Scientist: The target is a ribosomal-protein-alanine N-acetyltransferase from Acidobacteriaceae, possibly one domain of it, and the binder is a 64-residue minibinder.

Target: MFRIRRIEREDLDQLFALDKRCFRPGIAYSKSELAYFLNHSRSLTYAAVDASESILGFAIAESKLEQGRRIGHIVTIDVDPSLRRQGIGQRLMQEMIEGLRAQRAVAIRLEVAVDNLEAQSFYRKLGFTPTGRIPDFYMGTLDALTMECSLESAPDSFS

Starting binder: GYVKFGRHEKQQVAREIAYEVSLNSDASDDRKNELVDEAFEYLKKNRFRSLEEMRAAARAILSR

The two are predicted to dock like this:
Amino acid sequence: MFRIRRIEREDLDQLFALDKRCFRPGIAYSKSELAYFLNHSRSLTYAAVDASESILGFAIAESKLEQGRRIGHIVTIDVDPSLRRQGIGQRLMQEMIEGLRAQRAVAIRLEVAVDNLEAQSFYRKLGFTPTGRIPDFYMGTLDALTMECSLESAPDSFS
Amino acid sequence: GYVKFGRHEKQQVAREIAYEVSLNSDASDDRKNELVDEAFEYLKKNRFRSLEEMRAAARAILSR
């Protein structure tokens, strides 16, 4: 059993620890970078927490205007590796999509490592499609796939 | 020799240092974005021998 809430400043240490469990060095974020997102007004930050307020997963997104269109960007979605397949990632993404719609974003974009097949499968099921590939994006050696989901005609799975 | 850093690491350093610099002022979100962009534009056209060298370069650019 878990609930979704906004991330709070006091969560920072738990977020940093969880991110290190989810991603290898060179992909995982520094504590200062996580703090950057938490102190930026256009960032959308959500945590999945249990009854003890332990963080089971979290998500961060931001949005920017690009040629007059507001585009959401997924910074990260982290779910404790031991707690996957319990719907946590889907619930975090649902909250993030609703928040981006409230900011009037027309699309969501992301980068994902080409070898992260689990995350790619997760995004495809949520309506994301590949749009390109950035060579050597991670660590100067690992490509990223770019993916996008339109928000202008939301599929039923988002509602 | 130079280390091959990807776009991801250069973005990470730009955000890290922009945040560090912004702690000494009541910077707006727009100003924080400008600092990230300024640092990133410098980092993406240069090569570095370590993460520490890259951080130092970003810090120097933003402290001008």
């Amino acid at each position: 059993m878990f609930r979704i809430r906004r991330i709070e400043r006091e969560d920072l240490d738990q977020l940093f620890a969880l991110d290190k469990r989810c991603f290898r060095p060179g992909i995982a974020y520094s504590k200062s970078e996580l703090a950057y997102f938490l102190n930026h007004s256009r960032s959308l930050t959500y945590a999945a927490v249990d009854a003890s307020e332990s963080i089971l997963g979290f998500a961060i997104a931001e949005s920017k205007l690009e040629q007059g269109r507001r585009i959401g960007h997924i910074v990260t979605i982290d779910v404790d590796p031991s707690l996957r397949r319990q719907g946590i990632g889907q619930r975090l993404m649902q909250e993030m999509i609703e928040g981006l719609r409230a900011q009037r974003a027309v699309a969501i974009r992301l980068e994902v490592a080409v070898d992260n097949l689990e995350a790619q499968s997760f995004y495809r099921k949520l309506g994301f499609t590949p749009t390109g590939r950035i060579p050597d994006f991670y660590m100067g050696t690992l490509d990223a796939l770019t993916m996008e989901c339109s928000l202008e005609s939301a599929p039923d799975s988002f509602s | 020799g130079y280390v091959k850093f990807g776009r991801h690491e250069k973005q990470q350093v730009a955000r890290e240092i922009a945040y560090e610099v912004s702690l000494n002022s009541d910077a707006s979100d727009d100003r924080k974005n400008e600092l990230v962009d300024e640092a990133f534009e410098y980092l993406k056209k240069n090569r570095f021998r370590s993460l520490e060298e890259m951080r130092a370069a970003a810090r120097a650019i933003l402290s001008r």

Where does the binder sit?

Colleague: Two of its helices lie against a target helix bearing Glu33 and Tyr36, the flanking loops, and another loop around Phe137. All structures and binding effects here are computed rather than measured. Each variant is made from the current lead and compared with it.

Scientist: Binder Glu9 touches target Tyr138 and hydrogen-bonds to the backbone of target Met139. Is binding gained or reduced with E9I?

Colleague: Greatly reduced, in the prediction. No reliable pose emerges. Isoleucine's side chain cannot hydrogen-bond, which may cost the binder an anchor on that loop.

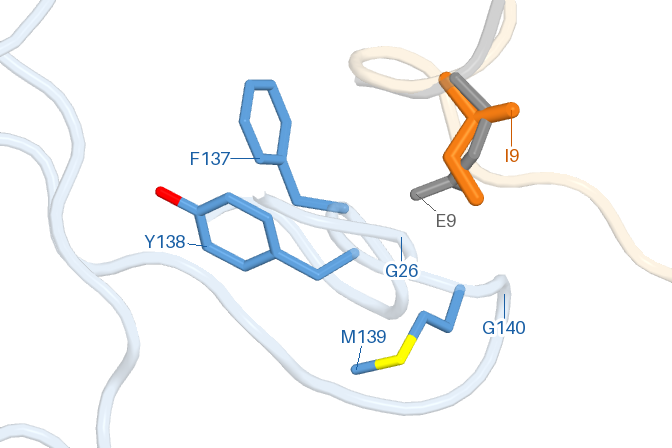
E9I on the earlier pose near target Tyr138 and Met139, with the old side chain gray, the new one orange and target residues blue. Each close-up shows one of several predicted models, with close polar atoms joined by dashes; the description keeps to bonds found in a majority of the models.

Scientist: Binder Arg15 lies against target Tyr36 and Phe37 and forms a salt bridge with target Glu33. Would R15M compromise the hold?

Colleague: Yes, that is expected. Methionine keeps the aromatic contacts but loses Glu33. Binder Glu16 now sits near that like charge, and binder Asp30 loses its bridge to target Arg42. Which change matters is unclear.

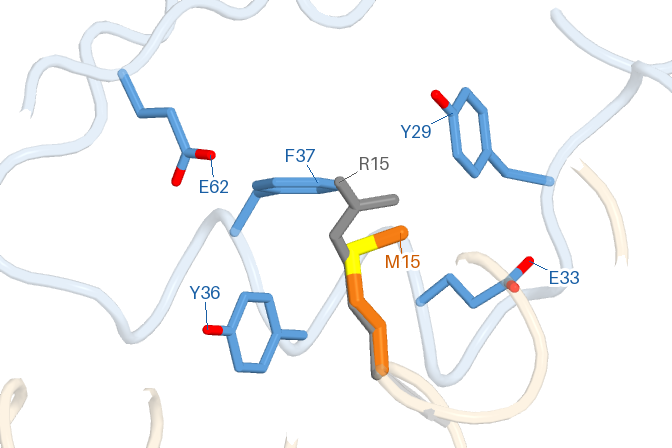
R15M beside target Glu33, Tyr36 and Phe37.

Scientist: Binder Asp26, in a loop, makes no lasting target contact. Is D26S affinity-enhancing, affinity-reducing or neutral?

Colleague: Affinity-enhancing, as modelled, so it becomes the current lead. Serine makes no lasting contact either, and binder Asp30 loses its bridge to target Arg42, so the contacts don't explain the gain.

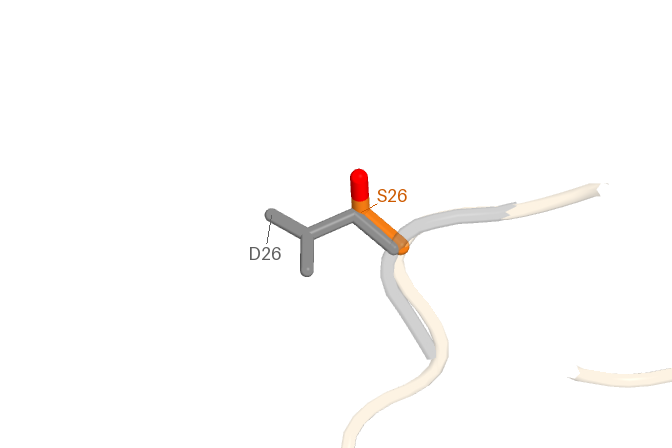
D26S, with no target residue close enough to draw.

Scientist: Binder Tyr19 rests on target Ser32, Ala35, Tyr36 and Asn39. Does Y19F weaken the interaction?

Colleague: Yes, the predicted interaction weakens. The ring still meets Ala35 and Tyr36, but loses Ser32 and Asn39. The hydroxyl probably helps it reach these polar neighbours.

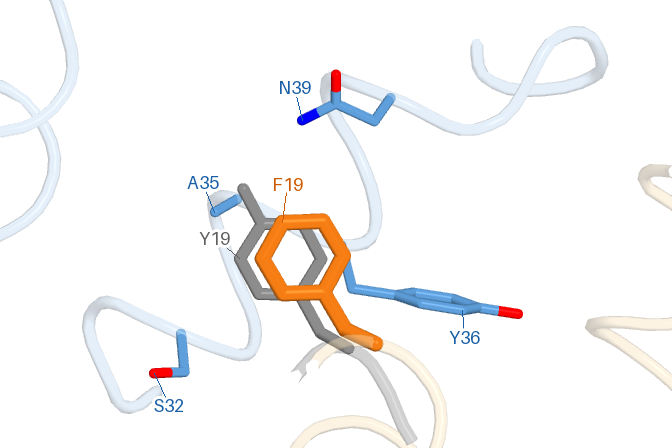
Y19F with target Ser32, Ala35, Tyr36 and Asn39.

Scientist: Binder Glu9 still bonds to the target's Met139 backbone. Do we gain or lose binding with E9Y?

Colleague: We lose predicted binding. Tyrosine finds no steady partner and the binder shifts. Its Val3 gains contacts, but its Arg7 and His8 lose hydrogen bonds to the target backbone. A bulky ring seems a poor replacement for the carboxylate.

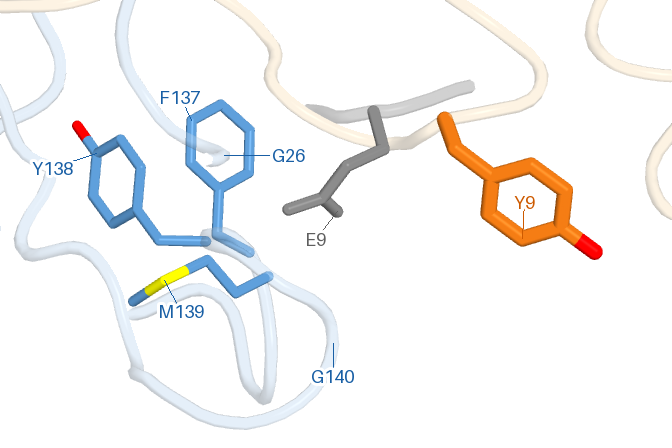
E9Y near target Tyr138, Met139 and Gly140.

Scientist: Binder His8 nestles among target Ile27, Tyr29, Phe137 and Tyr138, hydrogen-bonding to the Ile27 backbone. Would H8F loosen the hold?

Colleague: Yes, the modelled hold loosens. Phenylalanine preserves the packing and a backbone-to-backbone bond with Phe137, but loses the bond to Ile27. This suggests the position benefits from some polar interaction as well as packing.

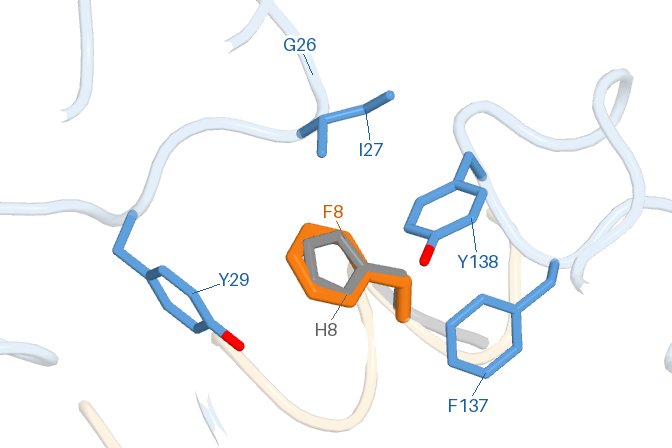
H8F among target Ile27, Tyr29, Phe137 and Tyr138.

Scientist: In the binder's second helix, Asp29 touches target His40 and hydrogen-bonds to both the side chain and backbone of target Ser41. How would you classify D29I?

Colleague: As strongly affinity-reducing in the prediction. The binder has no dependable placement, plausibly because a hydrocarbon side chain cannot accept those hydrogen bonds.

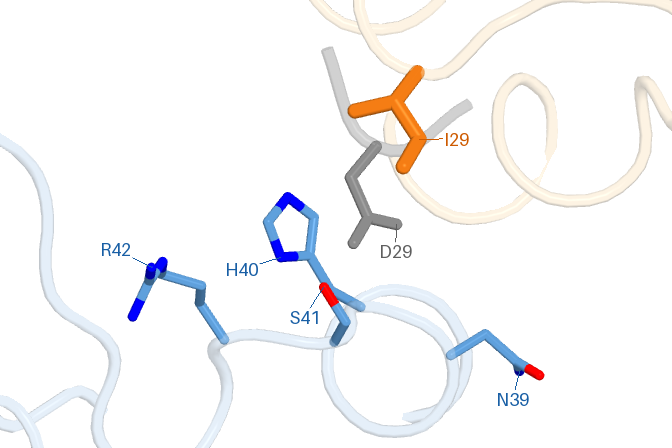
D29I on the earlier pose, beside target His40, Ser41 and Arg42.

Scientist: Does D29N, which puts an amide at that same Ser41 contact, weaken the interaction?

Colleague: Yes, computed binding falls sharply, again without a trustworthy pose. Asparagine is nearly the same shape as aspartate, so the negative charge, or having two acceptor oxygens, probably matters.

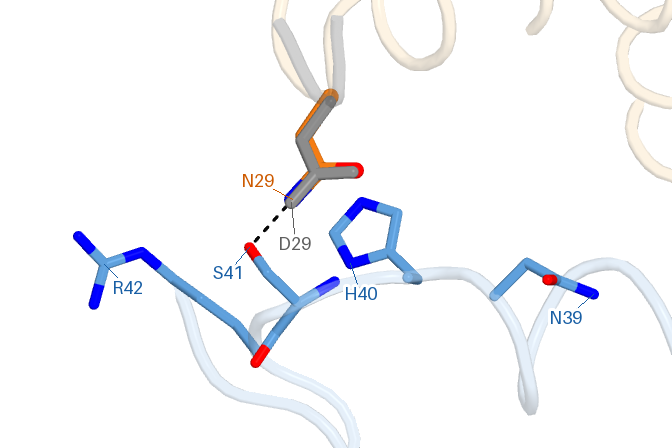
D29N beside target His40, Ser41 and Arg42.

Scientist: Is binding gained or reduced with E9W, replacing the binder glutamate that bonds to target Met139?

Colleague: Predicted binding is much reduced, and no convincing pose appears. Three hydrophobic replacements have now fared worse, suggesting that this loop's backbone prefers glutamate's polar tip to extra packing surface.

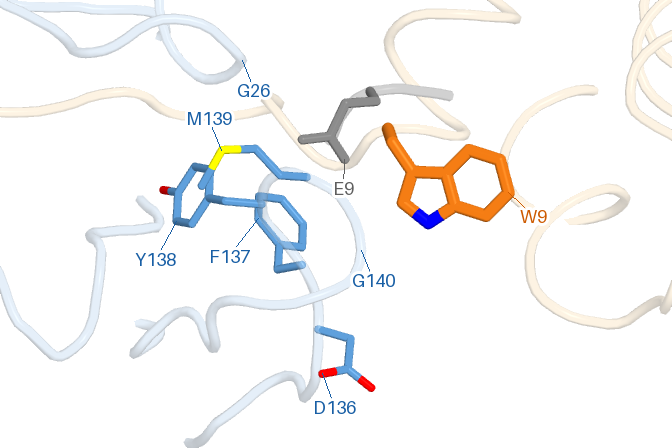
E9W near target Tyr138, Met139 and Gly140.

Scientist: Back to binder His8, between target Ile27 and the aromatic rings. Would H8R compromise the hold?

Colleague: Unlikely; the hold is predicted to tighten, and H8R joins D26S in the current lead. Arginine gives up Ile27 but keeps the aromatic packing and the Phe137 backbone bond, and forms a salt bridge with target Glu33. Its length and charge probably let it do both jobs. Other changes may contribute, including a new bridge from binder Asp30 to target Arg70.

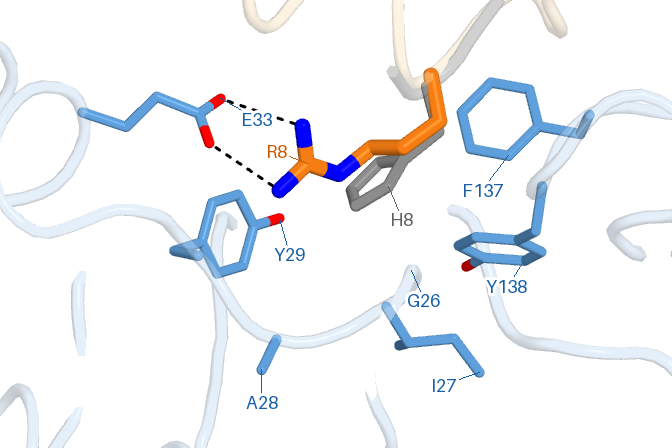
H8R with target Tyr29, Glu33, Phe137 and Tyr138.

Scientist: Binder Asp29 now touches target His40, Ser41 and Arg42, hydrogen-bonding to the latter two. How does D29I classify in this setting?

Colleague: Strongly affinity-reducing, as computed. Isoleucine makes no stable contact, and distant interactions go too, including binder Arg8's bridge to target Glu33. Aspartate may help position the whole binder.

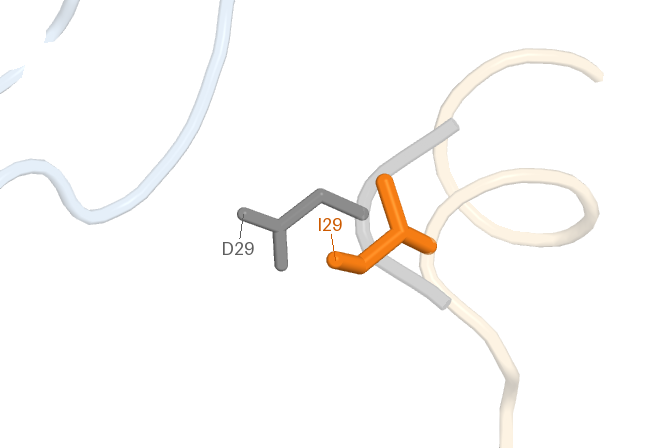
D29I with the old binder laid onto the new pose and no target residue near enough to draw.

Scientist: Binder Arg15 now bridges target Glu33 and Glu62 while lying against target Tyr36 and Phe37. Does R15V weaken the interaction?

Colleague: No, the predicted interaction is essentially unaffected, and the current lead keeps arginine. Valine loses both bridges but still touches Glu33, Tyr36 and Phe37, so packing may matter more here than charge.

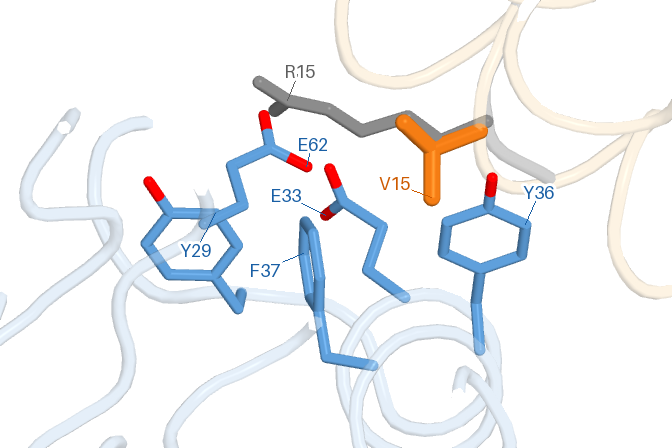
R15V with target Glu33, Tyr36, Phe37 and Glu62.

Scientist: And with R15M at those same contacts, is binding gained or reduced?

Colleague: Greatly reduced, as modelled, with no reliable pose. Methionine is hydrophobic like valine, so that property alone seems insufficient. The contacts don't explain the gap between them.

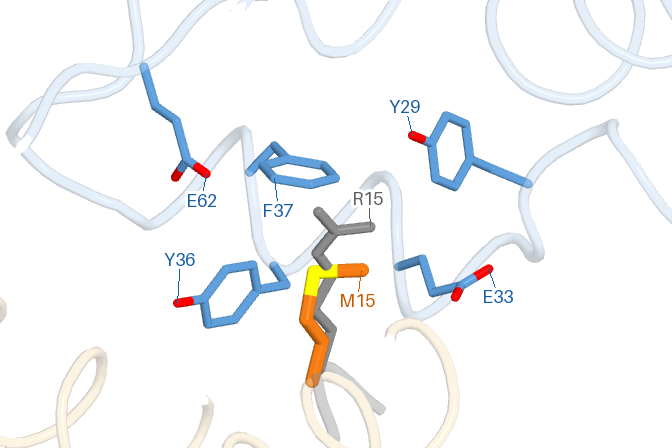
R15M near target Glu33, Tyr36, Phe37 and Glu62.

Scientist: Would R15G, removing that side chain from the target's aromatic patch, compromise the hold?

Colleague: Yes, a severe loss is expected. No credible placement emerges. Glycine offers no side chain to pack and may also destabilize the binder's first helix.

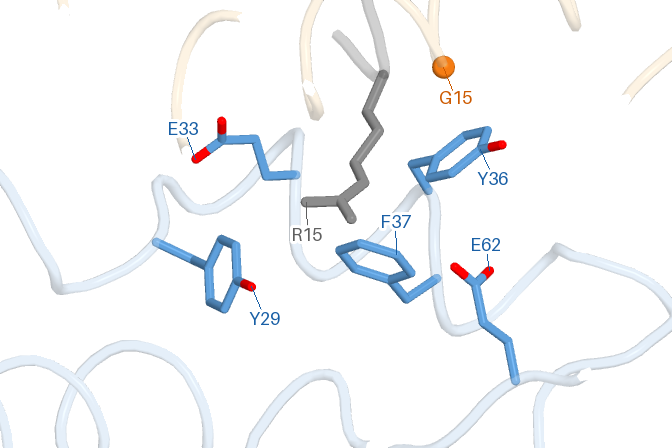
R15G facing target Glu33, Tyr36 and Phe37.

Scientist: Binder Arg7 touches target Ile134 and Phe137, pairing backbones with the latter. Is R7E enhancing, reducing or neutral?

Colleague: It enhances predicted affinity and is carried into the current lead. Glutamate keeps both Phe137 interactions but leaves Ile134. Elsewhere, binder Asn33 and Asp37 gain contacts with target Arg42, the latter a salt bridge, while binder Arg15 loses target Glu62. Glu7 forms no bridge to the target itself, so the benefit may be indirect.

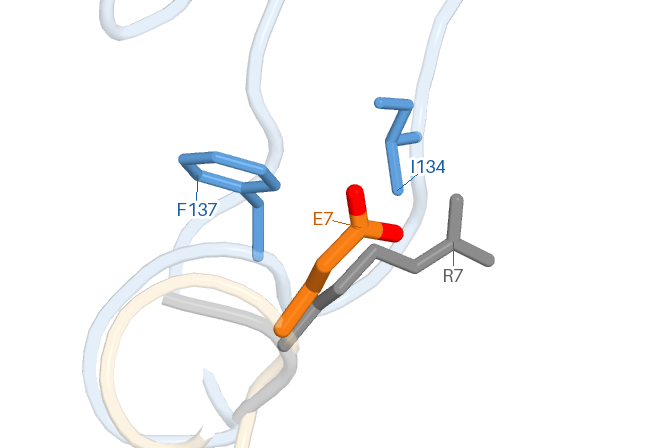
R7E beside target Ile134 and Phe137.

Scientist: Binder Tyr19 now rests on just target Ala35 and Tyr36. Does Y19I weaken the interaction?

Colleague: Yes, greatly, according to the prediction, and the pose becomes uncertain. A short, branched side chain probably cannot cover the target helix as the ring does.

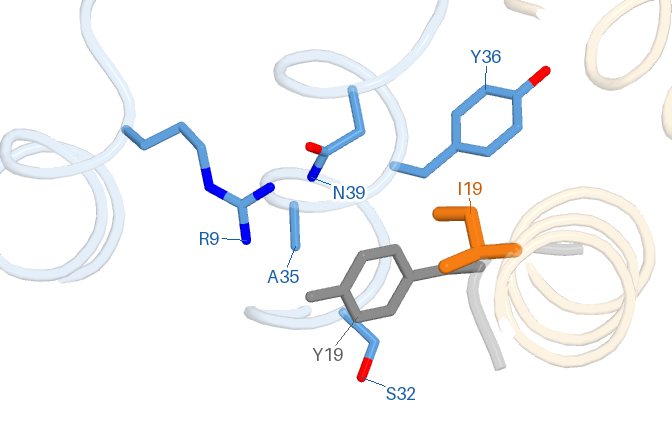
Y19I on the earlier pose, near target Ala35 and Tyr36.

Scientist: Binder Arg8 sits among the target's aromatic rings and bridges its Glu33. Is binding gained or reduced on reverting with R8H?

Colleague: Computed binding is much reduced. Histidine recovers the bond to target Ile27 but loses Glu33. The pose shifts, and binder Asn33 and Asp37 let go of target Arg42. Arginine may therefore support an orientation that suits both helices.

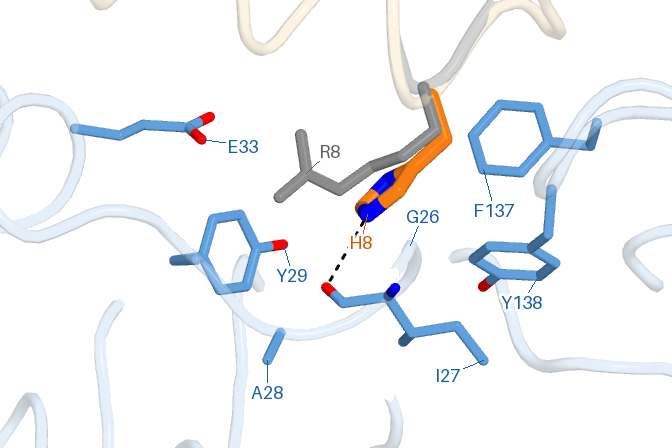
R8H among target Ile27, Tyr29, Glu33 and Phe137.

Scientist: Binder Asn33 hydrogen-bonds to target His40 and leans on target Arg42. Would N33G loosen the hold?

Colleague: Yes, a looser hold is predicted. Glycine only grazes His40, and binder Asp37's bridge to Arg42 disappears. The amide probably helps secure this loop, though added helix flexibility could also matter.

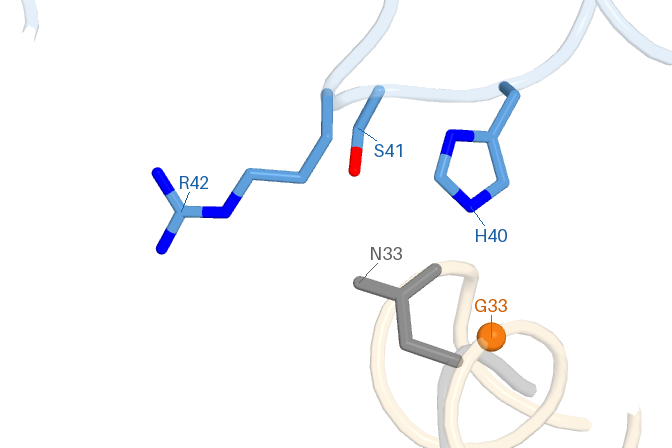
N33G beside target His40, Ser41 and Arg42.

Scientist: Binder Glu16 hydrogen-bonds to target Ser30 and touches target Ser32, but lies near the target's negative Glu33. How would you classify E16S?

Colleague: Affinity-reducing, in the prediction. Serine bonds to Ser32 instead, and binder Arg15 regains target Glu62. Losing the reach to Ser30 apparently outweighs relief from charge repulsion.

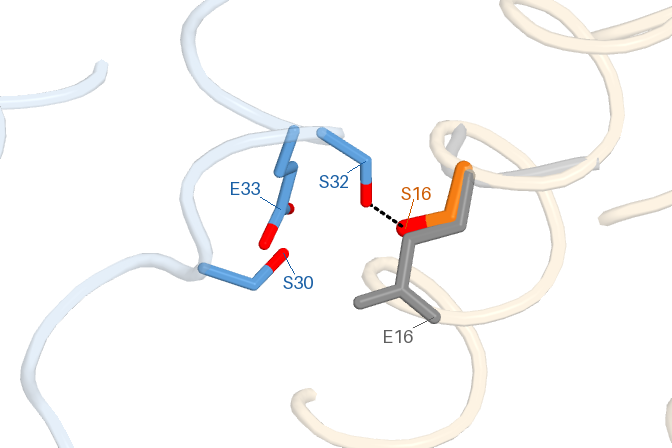
E16S with target Ser30, Ser32 and Glu33.

Scientist: Which design comes out best overall?

Colleague: The one carrying D26S, H8R and R7E. It has a confidently modelled interface and is predicted to bind far better than the start.

Final binder: GYVKFGEREKQQVAREIAYEVSLNSSASDDRKNELVDEAFEYLKKNRFRSLEEMRAAARAILSR

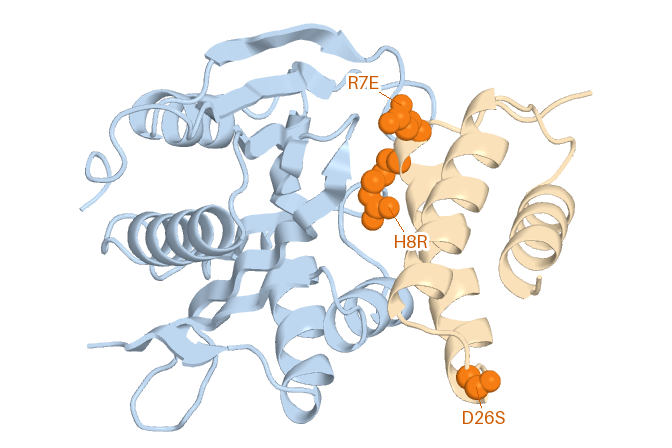
The final complex, with the target pale blue, the binder pale orange and side chains that differ from the start as orange spheres.

Scientist: So what does this target want from a binder?

Colleague: On the binder's first helix, the predictions favor arginine at 8, lying among target Tyr29, Phe137 and Tyr138 while reaching target Glu33. They favor glutamate at 7, where the backbone pairs with Phe137, and at 9 and 16, for hydrogen bonds to target Met139 and Ser30. Against target Tyr36, they prefer tyrosine at binder position 19 and arginine or valine at 15.

On the second helix, they favor polar partners for the target loop from His40 to Arg42: aspartate at 29 and asparagine at 33. Binder Asp37 adds salt bridges, though no variant tests it directly. Serine is preferred at loop position 26, for reasons unclear.

The predictions argue against hydrophobic residues at 9, phenylalanine or a return to histidine at 8, methionine at 15, glycine at 15 or 33, serine at 16, and isoleucine at 19 or 29. Even the conservative Y19F and D29N lower predicted binding, so a similar shape is no guarantee where a polar group meets this target.